Designing a nanobody against a cyanobacterial ferredoxin domain protein

Target, a (2Fe-2S) ferredoxin domain-containing protein from Cyanophyceae: MTHSDSNTPPRRRFVAICQNRSCLRSRSDQVLAAFQQHQSDTLMVAGSGCMGQCGSGPMVRVMPDGTWYCRVSPKDVPKIVTEHLENDRPVKRLLHPRFHPQFDASSFPQPPLSDQ

Starting nanobody: QVQLVESGGGLVQAGGSLRLSCTASGYTFSRSLIAWYRQAPGKERELVAAIDDENIIFYADSVKGRFTISRDNTKNTVSLQMDSLKPEDTAVYYCNAGELGNGYPGSEDFWGQGTQVTVSS

This is the structural model for those sequences.
């Protein structure tokens, strides 16, 4: 499939970046700002409150994918944008292990696609 | 079968308010990303607001401060309160419900039939 499929609405993504105190201590405000530079008709970006994982900040959630990233730095944002948001490949090293315990490089994408 | 039914559209004067509702049958909003989209004549469909299962909320810049999305899981309903309406808010408003994925893009979403909102100057 190509990125030029104009017959369907572009897949829209929603990215939330935790702005709770412990995430802000780890520069989540800079992570939010970095994602906001990529905001578009297909990518909505917002700061959020506590995501329940404050010790693993900065936390980022990608929807509707259901992806939880942790320890995201501003330098990671271009990689998330290019690999995950543009090419549907989650960035494995940033995945939160408690939400994504079965991840390794060979298992992306998971059950709906890999058991064809 | 999944059905999403929008209600609350209509004709309103600029500066007025409307409240849209989206109710699901055959589908439970509690583990979904629910969004309102709108499409004006001659324009592409655009996001207005979204709310996920963790109550993380997104608004388009054009509606921030004027629109409020909320969810009532006991009534299986998502609402959009639209205040300070402007003629440029005139559009068909659609409810969209998407199953949240498990770390990769979700596979299904559902659309309502749309409800017309017309804001006269």
């Amino acid at each position: 499939m190509t990125h030029s499929d104009s017959n369907t609405p572009p897949r829209r993504r929603f990215v939330a970046i935790c702005q709770n105190r412990s995430c802000l201590r780890s520069r989540s405000d800079q992570v939010l700002a970095a994602f906001q530079q990529h905001q578009s008709d297909t990518l909505m970006v917002a700061g959020s409150g506590c995501m329940g994982q404050c010790g693993s900040g900065p936390m980022v959630r990608v929807m509707p994918d259901g992806t939880w990233y942790c320890r995201v730095s501003p330098k990671d944002v271009p990689k998330i944008v290019t690999e995950h948001l543009e090419n549907d490949r989650p960035v494995k090293r940033l995945l939160h292990p408690r939400f994504h315990p079965q991840f390794d490089a060979s298992s992306f994408p998971q059950p709906p696609l890999s058991d064809q | 079968q999944v059905q999403l039914v929008e209600s609350g559209g209509g004709l309103v004067q600029a500066g007025g308010s409307l409240r849209l509702s989206c109710t699901a049958s055959g589908y439970t909003f509690s583990r979904s990303l629910i969004a309102w989209y709108r499409q004006a004549p001659g324009k592409e469909r655009e996001l207005v607001a979204a709310i996920d299962d963790e109550n993380i909320i997104f608004y388009a810049d054009s509606v921030k401060g004027r629109f409020t999305i909320s969810r009532d899981n006991t009534k299986n309903t998502v609402s959009l309160q639209m205040d300070s309406l402007k003629p440029e808010d005139t559009a068909v408003y659609y409810c969209n419900a998407g199953e949240l994925g498990n770390g990769y893009p979700g596979s299904e979403d559902f659309w309502g039939q749309g409800t017309q909102v017309t804001v006269s100057s």

The site combines a largely nonpolar strand surface (target F14, A16, M44, A46 and M63) with the positively charged target R61 and a loop carrying target P64 and D65. The nanobody's CDR2 covers the strands, while its CDR3 follows the loop. Residues are numbered sequentially along each chain, without an antibody scheme.

All structures and binding effects here are predicted by computation, and none is measured. Each variant makes substitutions in the baseline, the best nanobody so far.

1. Problem: What does L100→F + G106→P do in CDR3? Solution: Predicted binding is about unchanged, and the baseline stays. The phenylalanine keeps leucine's contacts with target M63 and P64 and adds target R61 and G66, while the proline meets target P64. More contact does not automatically bring a gain.

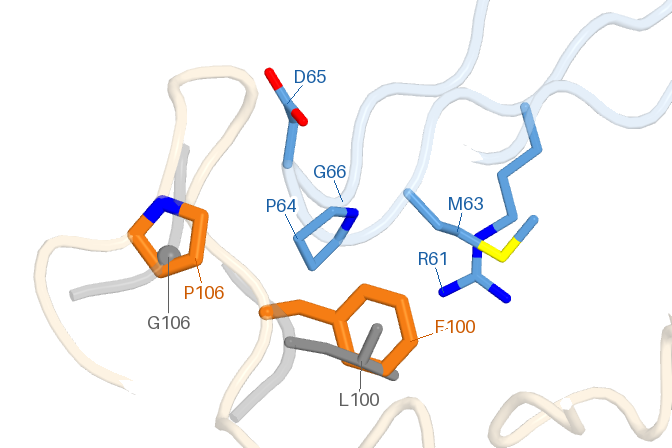
L100→F + G106→P near target R61, M63, P64 and G66, with old side chains gray, new ones orange and target residues blue. These views use one predicted model apiece and draw its polar contacts as dashes; the text follows the consensus of the predictions, so the two can differ.

2. Problem: How does L33→M + E99→F, spanning CDR1 and CDR3, fare? Solution: It is predicted to bind far more weakly and is dropped. Binder L33 rests against target F14, M63 and P64, whereas binder E99 only grazes the last of these. The variant cannot be placed reliably on the target, so no new contacts explain the loss.

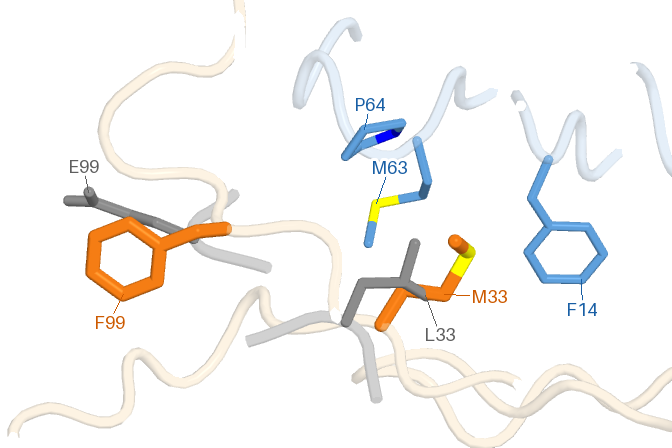
L33→M + E99→F with target F14, M63 and P64.

3. Problem: What follows from G98→N in CDR3? Solution: This substitution is predicted to strengthen binding and enters the baseline. Glycine has no stable target contact, but asparagine reaches target P64, plausibly filling space beside its ring. Binder Y104 also gains contact with target F108.

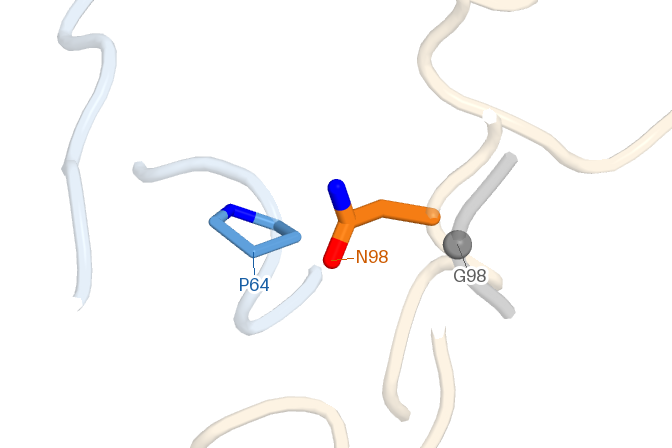
G98→N beside target P64.

4. Problem: What is the effect of I57→D + Y104→H, in CDR2 and CDR3? Solution: The pair is predicted to weaken binding greatly and is discarded. Binder position 57 only skims the target before and after. Histidine trades tyrosine's contacts with target P90 and F108 for a backbone hydrogen bond to target D65. Elsewhere, binder F58 loses target V15, and binder N102 loses its bonds to target D65 and H100. This wider disturbance may matter, but neither substitution is isolated.

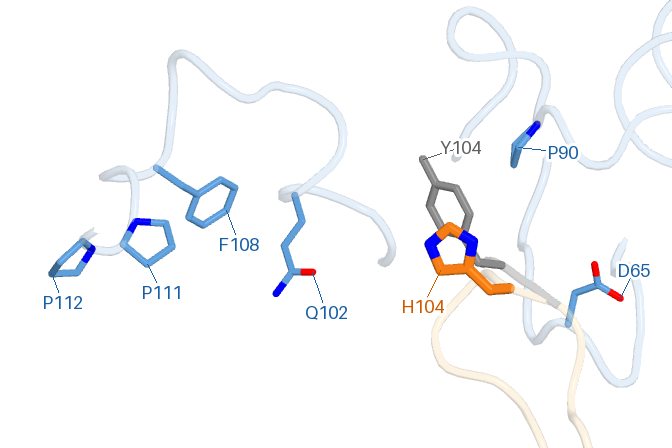
Y104→H with target D65, P90 and F108.

5. Problem: How does T28→S + L33→F + G106→P, in CDR1 and CDR3, compare? Solution: The variant is predicted to bind more tightly and becomes the baseline. Binder L33 by now touches only target F14 and M63; phenylalanine keeps these and reaches target P64, as does the new proline. Binder position 28 makes no lasting contact, and binder D52 and L100 lose target M63. An aromatic ring may suit this nonpolar patch, though the credit belongs to the set.

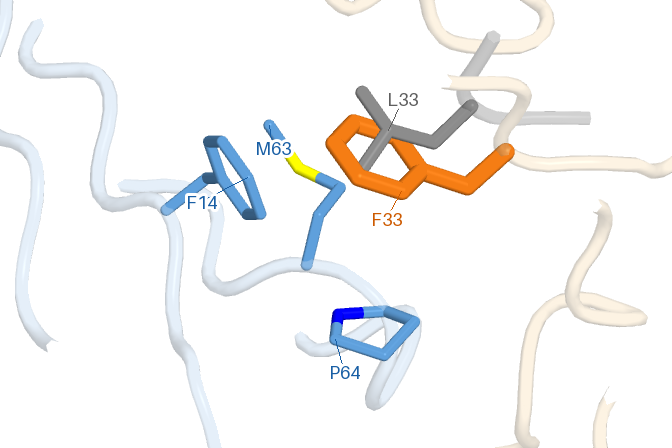
L33→F with target F14, M63 and P64.

6. Problem: What happens with D53→N + P105→I, in CDR2 and CDR3? Solution: Binding is predicted to weaken, so the baseline stands. The salt bridge from binder D53 to target R61 becomes a hydrogen bond. Where proline touches target D65 and D88, isoleucine meets target R11, R13 and P64 and bonds to target D65 through its backbone. The lost charge pairing may outweigh these additions.

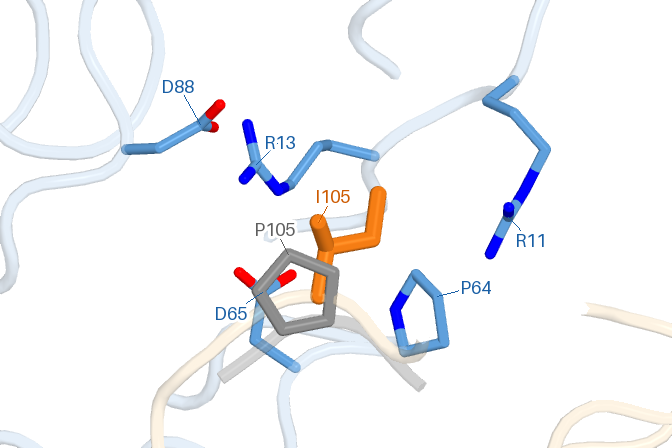
P105→I among target R11, R13, P64, D65 and D88.

7. Problem: What does Y104→T do in CDR3? Solution: The variant is predicted to bind about as tightly as the baseline, which is retained. Tyrosine lies against target P90 and F103, while threonine merely brushes target D65. The ring therefore seems dispensable, and its removal alone is unlikely to explain variant 4.

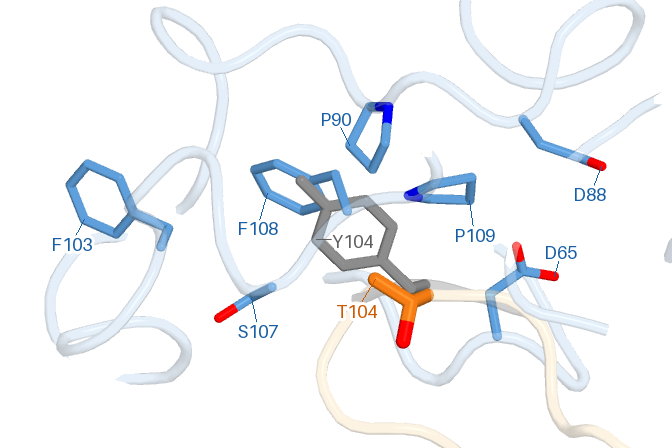
Y104→T with target D65, P90 and F103.

8. Problem: How does D53→N + Y59→H + Y104→N, in CDR2 and CDR3, fare? Solution: Much weaker binding is predicted, and nothing is kept. The salt bridge to target R61 again becomes a hydrogen bond, binder position 59 stays marginal to target M44, and binder position 104 leaves target P90 and F103. Binder G103 also loses its bond to target T67. Sharing D53→N with variant 6 suggests that the charge matters, without proving it.

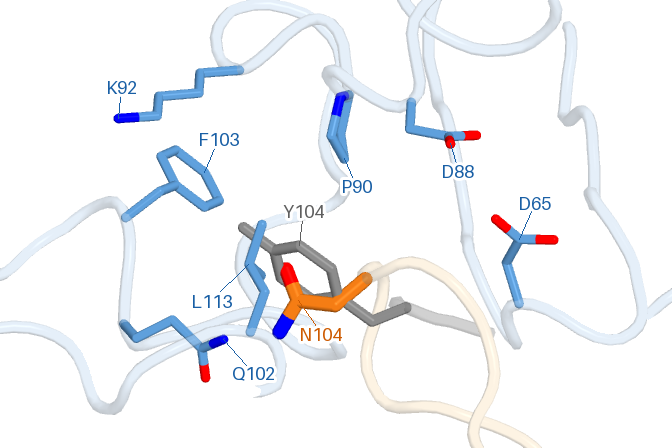
Y104→N with target D65, P90 and F103.

9. Problem: What comes of S30→D + E54→I, in CDR1 and CDR2? Solution: Together they are predicted to strengthen binding, and both are carried forward. Binder position 30 has no stable contact either way. Isoleucine keeps glutamate's contact with target W68 and adds target M51, nonpolar neighbours that plausibly prefer a hydrocarbon to a carboxylate. Binder D52, I56 and L100 also gain target M63, S48 and G66, respectively. Neither substitution is tested alone.

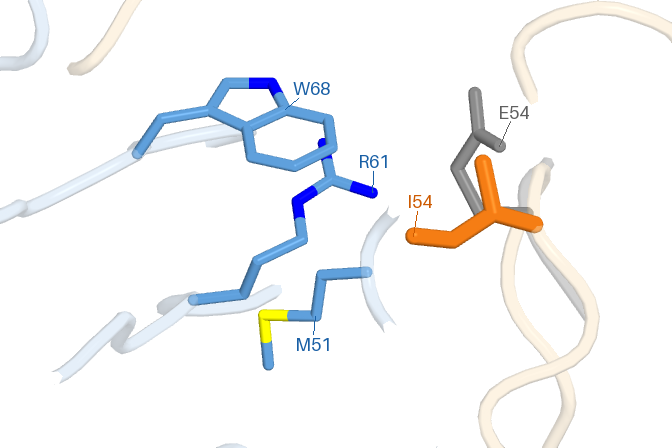
E54→I with target M51, R61 and W68.

10. Problem: What is the effect of F58→Y + G103→R, in CDR2 and CDR3? Solution: This variant is predicted to bind far more weakly and is set aside. Tyrosine retains target F14, M44 and A46 but loses target V15, A16 and M63, perhaps because its hydroxyl fits poorly on a nonpolar surface. Arginine forfeits glycine's backbone bonds to target D65 and T67, and binder G101 loses its own to target P64 and D65. Either disruption could be responsible.

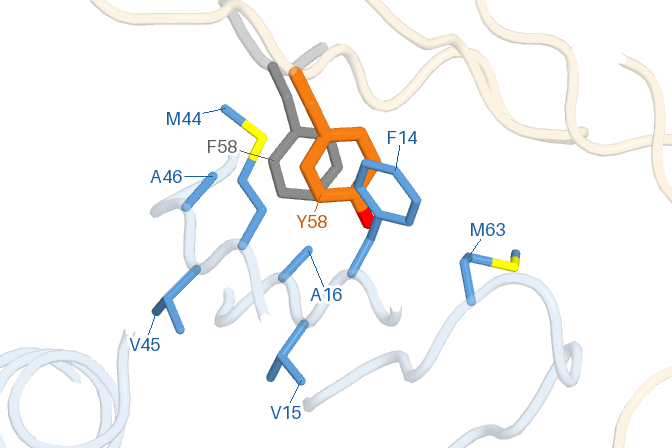
F58→Y with target F14, V15, A16, M44, A46 and M63.

11. Problem: How does I56→F + F58→W + G103→D, in the same loops, compare? Solution: The set is predicted to weaken binding sharply and is rejected. The nanobody shifts on the target. Binder F56 gains target F14, A46 and M63 but leaves target M51, while the bulky tryptophan keeps only target F14 and M44. Binder positions 101 and 103 again lose their backbone bonds, hinting that binder G103 permits a loop shape that larger residues disfavor.

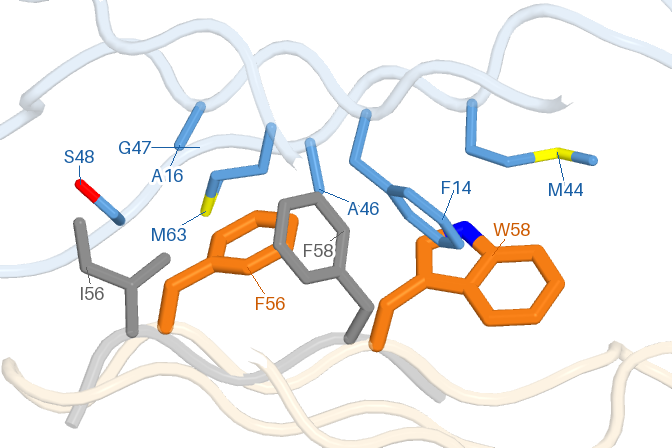
I56→F + F58→W with target F14, A16, M44, S48 and M63.

12. Problem: What follows from P105→Y in CDR3? Solution: Binding is predicted to stay about level, and proline remains. Tyrosine keeps target D65, exchanges target D88 for target R11, R13 and P64, and adds hydrogen bonds with target R12 and D65. The contacts do not explain the lack of gain. Tolerance here does point toward D53→N as the liability in variant 6.

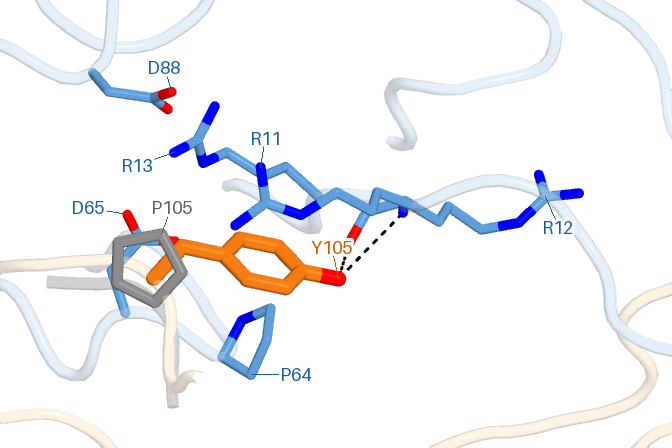
P105→Y among target R11, R12, R13, P64, D65 and D88.

13. Problem: What happens with I56→M + F58→S + E99→I, in CDR2 and CDR3? Solution: The nanobody is predicted to bind much more weakly, so the baseline holds. Of the broad patch under phenylalanine, serine reaches only target F14. Methionine loses target A16, and binder position 99 gives up its faint contact with target P64. Binder framework residue E44 also approaches the like-charged target D41. Uncovering the nonpolar strands is a likely contributor.

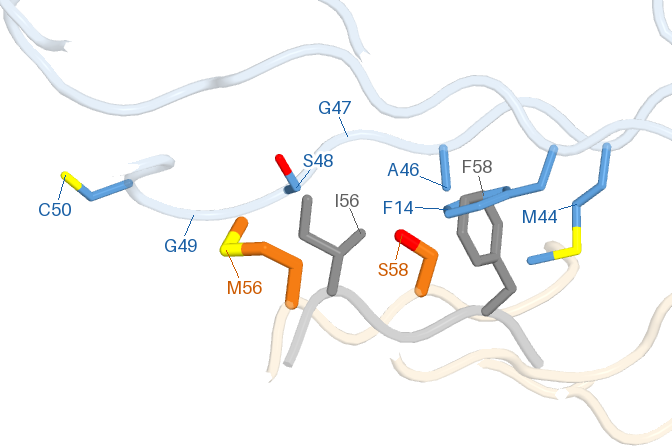
I56→M + F58→S with target F14, M44, A46 and S48.

14. Problem: What does I56→F do alone in CDR2? Solution: It is predicted to weaken binding greatly, and isoleucine stays. Both side chains touch target A16, S48 and M51, but with phenylalanine present, binder D52 loses target M63 and binder I54 loses target M51. The larger ring may crowd its neighbours, and it could also contribute to the outcome of variant 11.

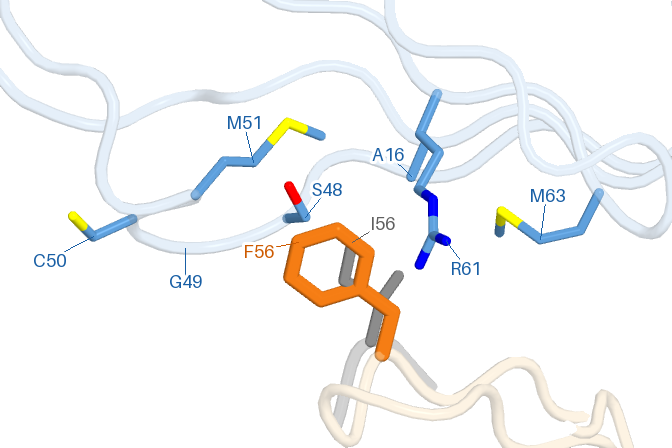
I56→F with target A16, S48, M51 and M63.

15. Problem: How does G103→P + P105→N fare in CDR3? Solution: The variant is predicted to bind more weakly and is not adopted. The new proline touches target T67 and H100 but lacks glycine's backbone bonds to target D65 and T67. Asparagine loses the old proline's contacts with target D65 and D88, and binder G101 loses its bond to target P64. Proline is rigid and has no amide hydrogen, which may hinder backbone pairing at binder position 103.

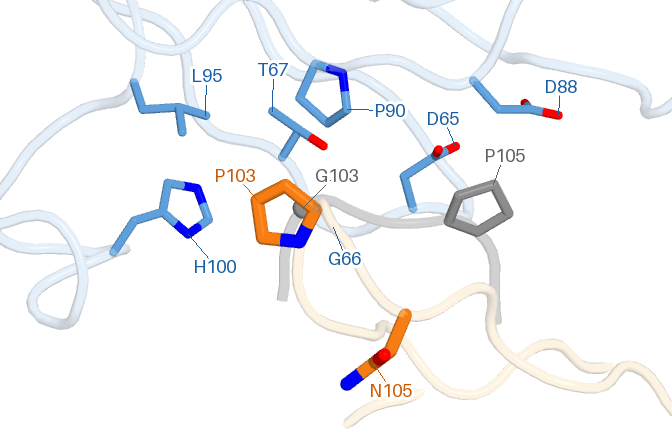
G103→P + P105→N with target D65, T67, D88 and H100.

16. Problem: What comes of F33→Y + I57→F + G101→Y, one in each CDR? Solution: Far weaker binding is predicted, and the baseline is unchanged. Binder Y33 keeps target F14, M63 and P64, and binder position 57 remains peripheral. The backbone at binder position 101 bonds to target D65 and G66 instead of target P64 and D65. Binder A50, F58 and N102 lose target F14, V15 and H100, respectively, suggesting a poorer fit that cannot be traced to one substitution.

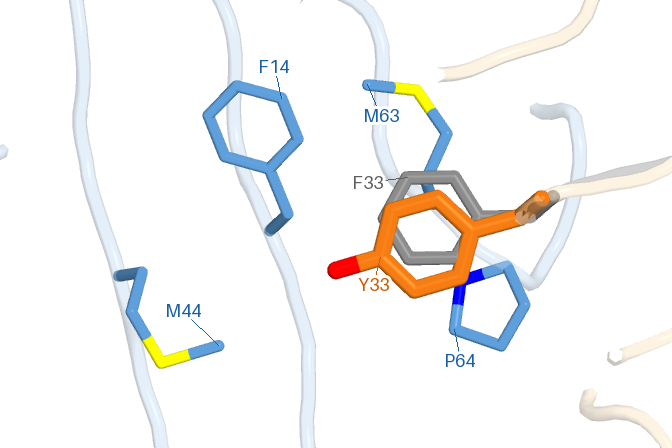
F33→Y with target F14, M44, M63 and P64.

The best design overall is variant 9, which carries T28→S + S30→D + L33→F + E54→I + G98→N + G106→P. It is predicted to bind far more tightly than the starting nanobody, and its interface is modelled with confidence.

Final nanobody: QVQLVESGGGLVQAGGSLRLSCTASGYSFDRSFIAWYRQAPGKERELVAAIDDINIIFYADSVKGRFTISRDNTKNTVSLQMDSLKPEDTAVYYCNANELGNGYPPSEDFWGQGTQVTVSS

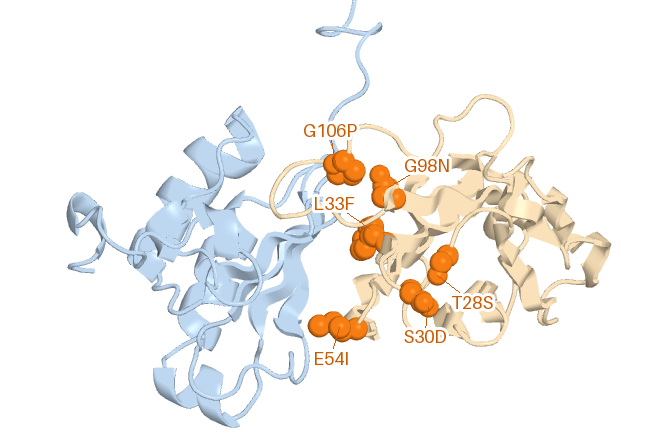
The final complex, with the target pale blue, the binder pale orange and side chains that differ from the start as orange spheres.

The predictions favor a binder that covers the target's strands with nonpolar side chains of fitting size: binder F58 over target F14, V15, A16, M44, A46 and M63, binder I56 beside target A16 and M51, and binder I54 against target M51 and W68. They favor keeping the acidic binder D52 and D53 opposite target R61, and surrounding target P64 with binder F33, N98 and P106. Of the adopted substitutions, only G98→N is supported on its own. In CDR3, binder G101 and G103 appear best left as glycines, their backbones bonded to the target around D65.

The predictions argue against phenylalanine at binder position 56 and, from combined substitutions only, against replacing binder F58, neutralizing binder D53 or changing those glycines. Binder positions 104 and 105 tolerate some change, but the replacements tried there bring no predicted gain.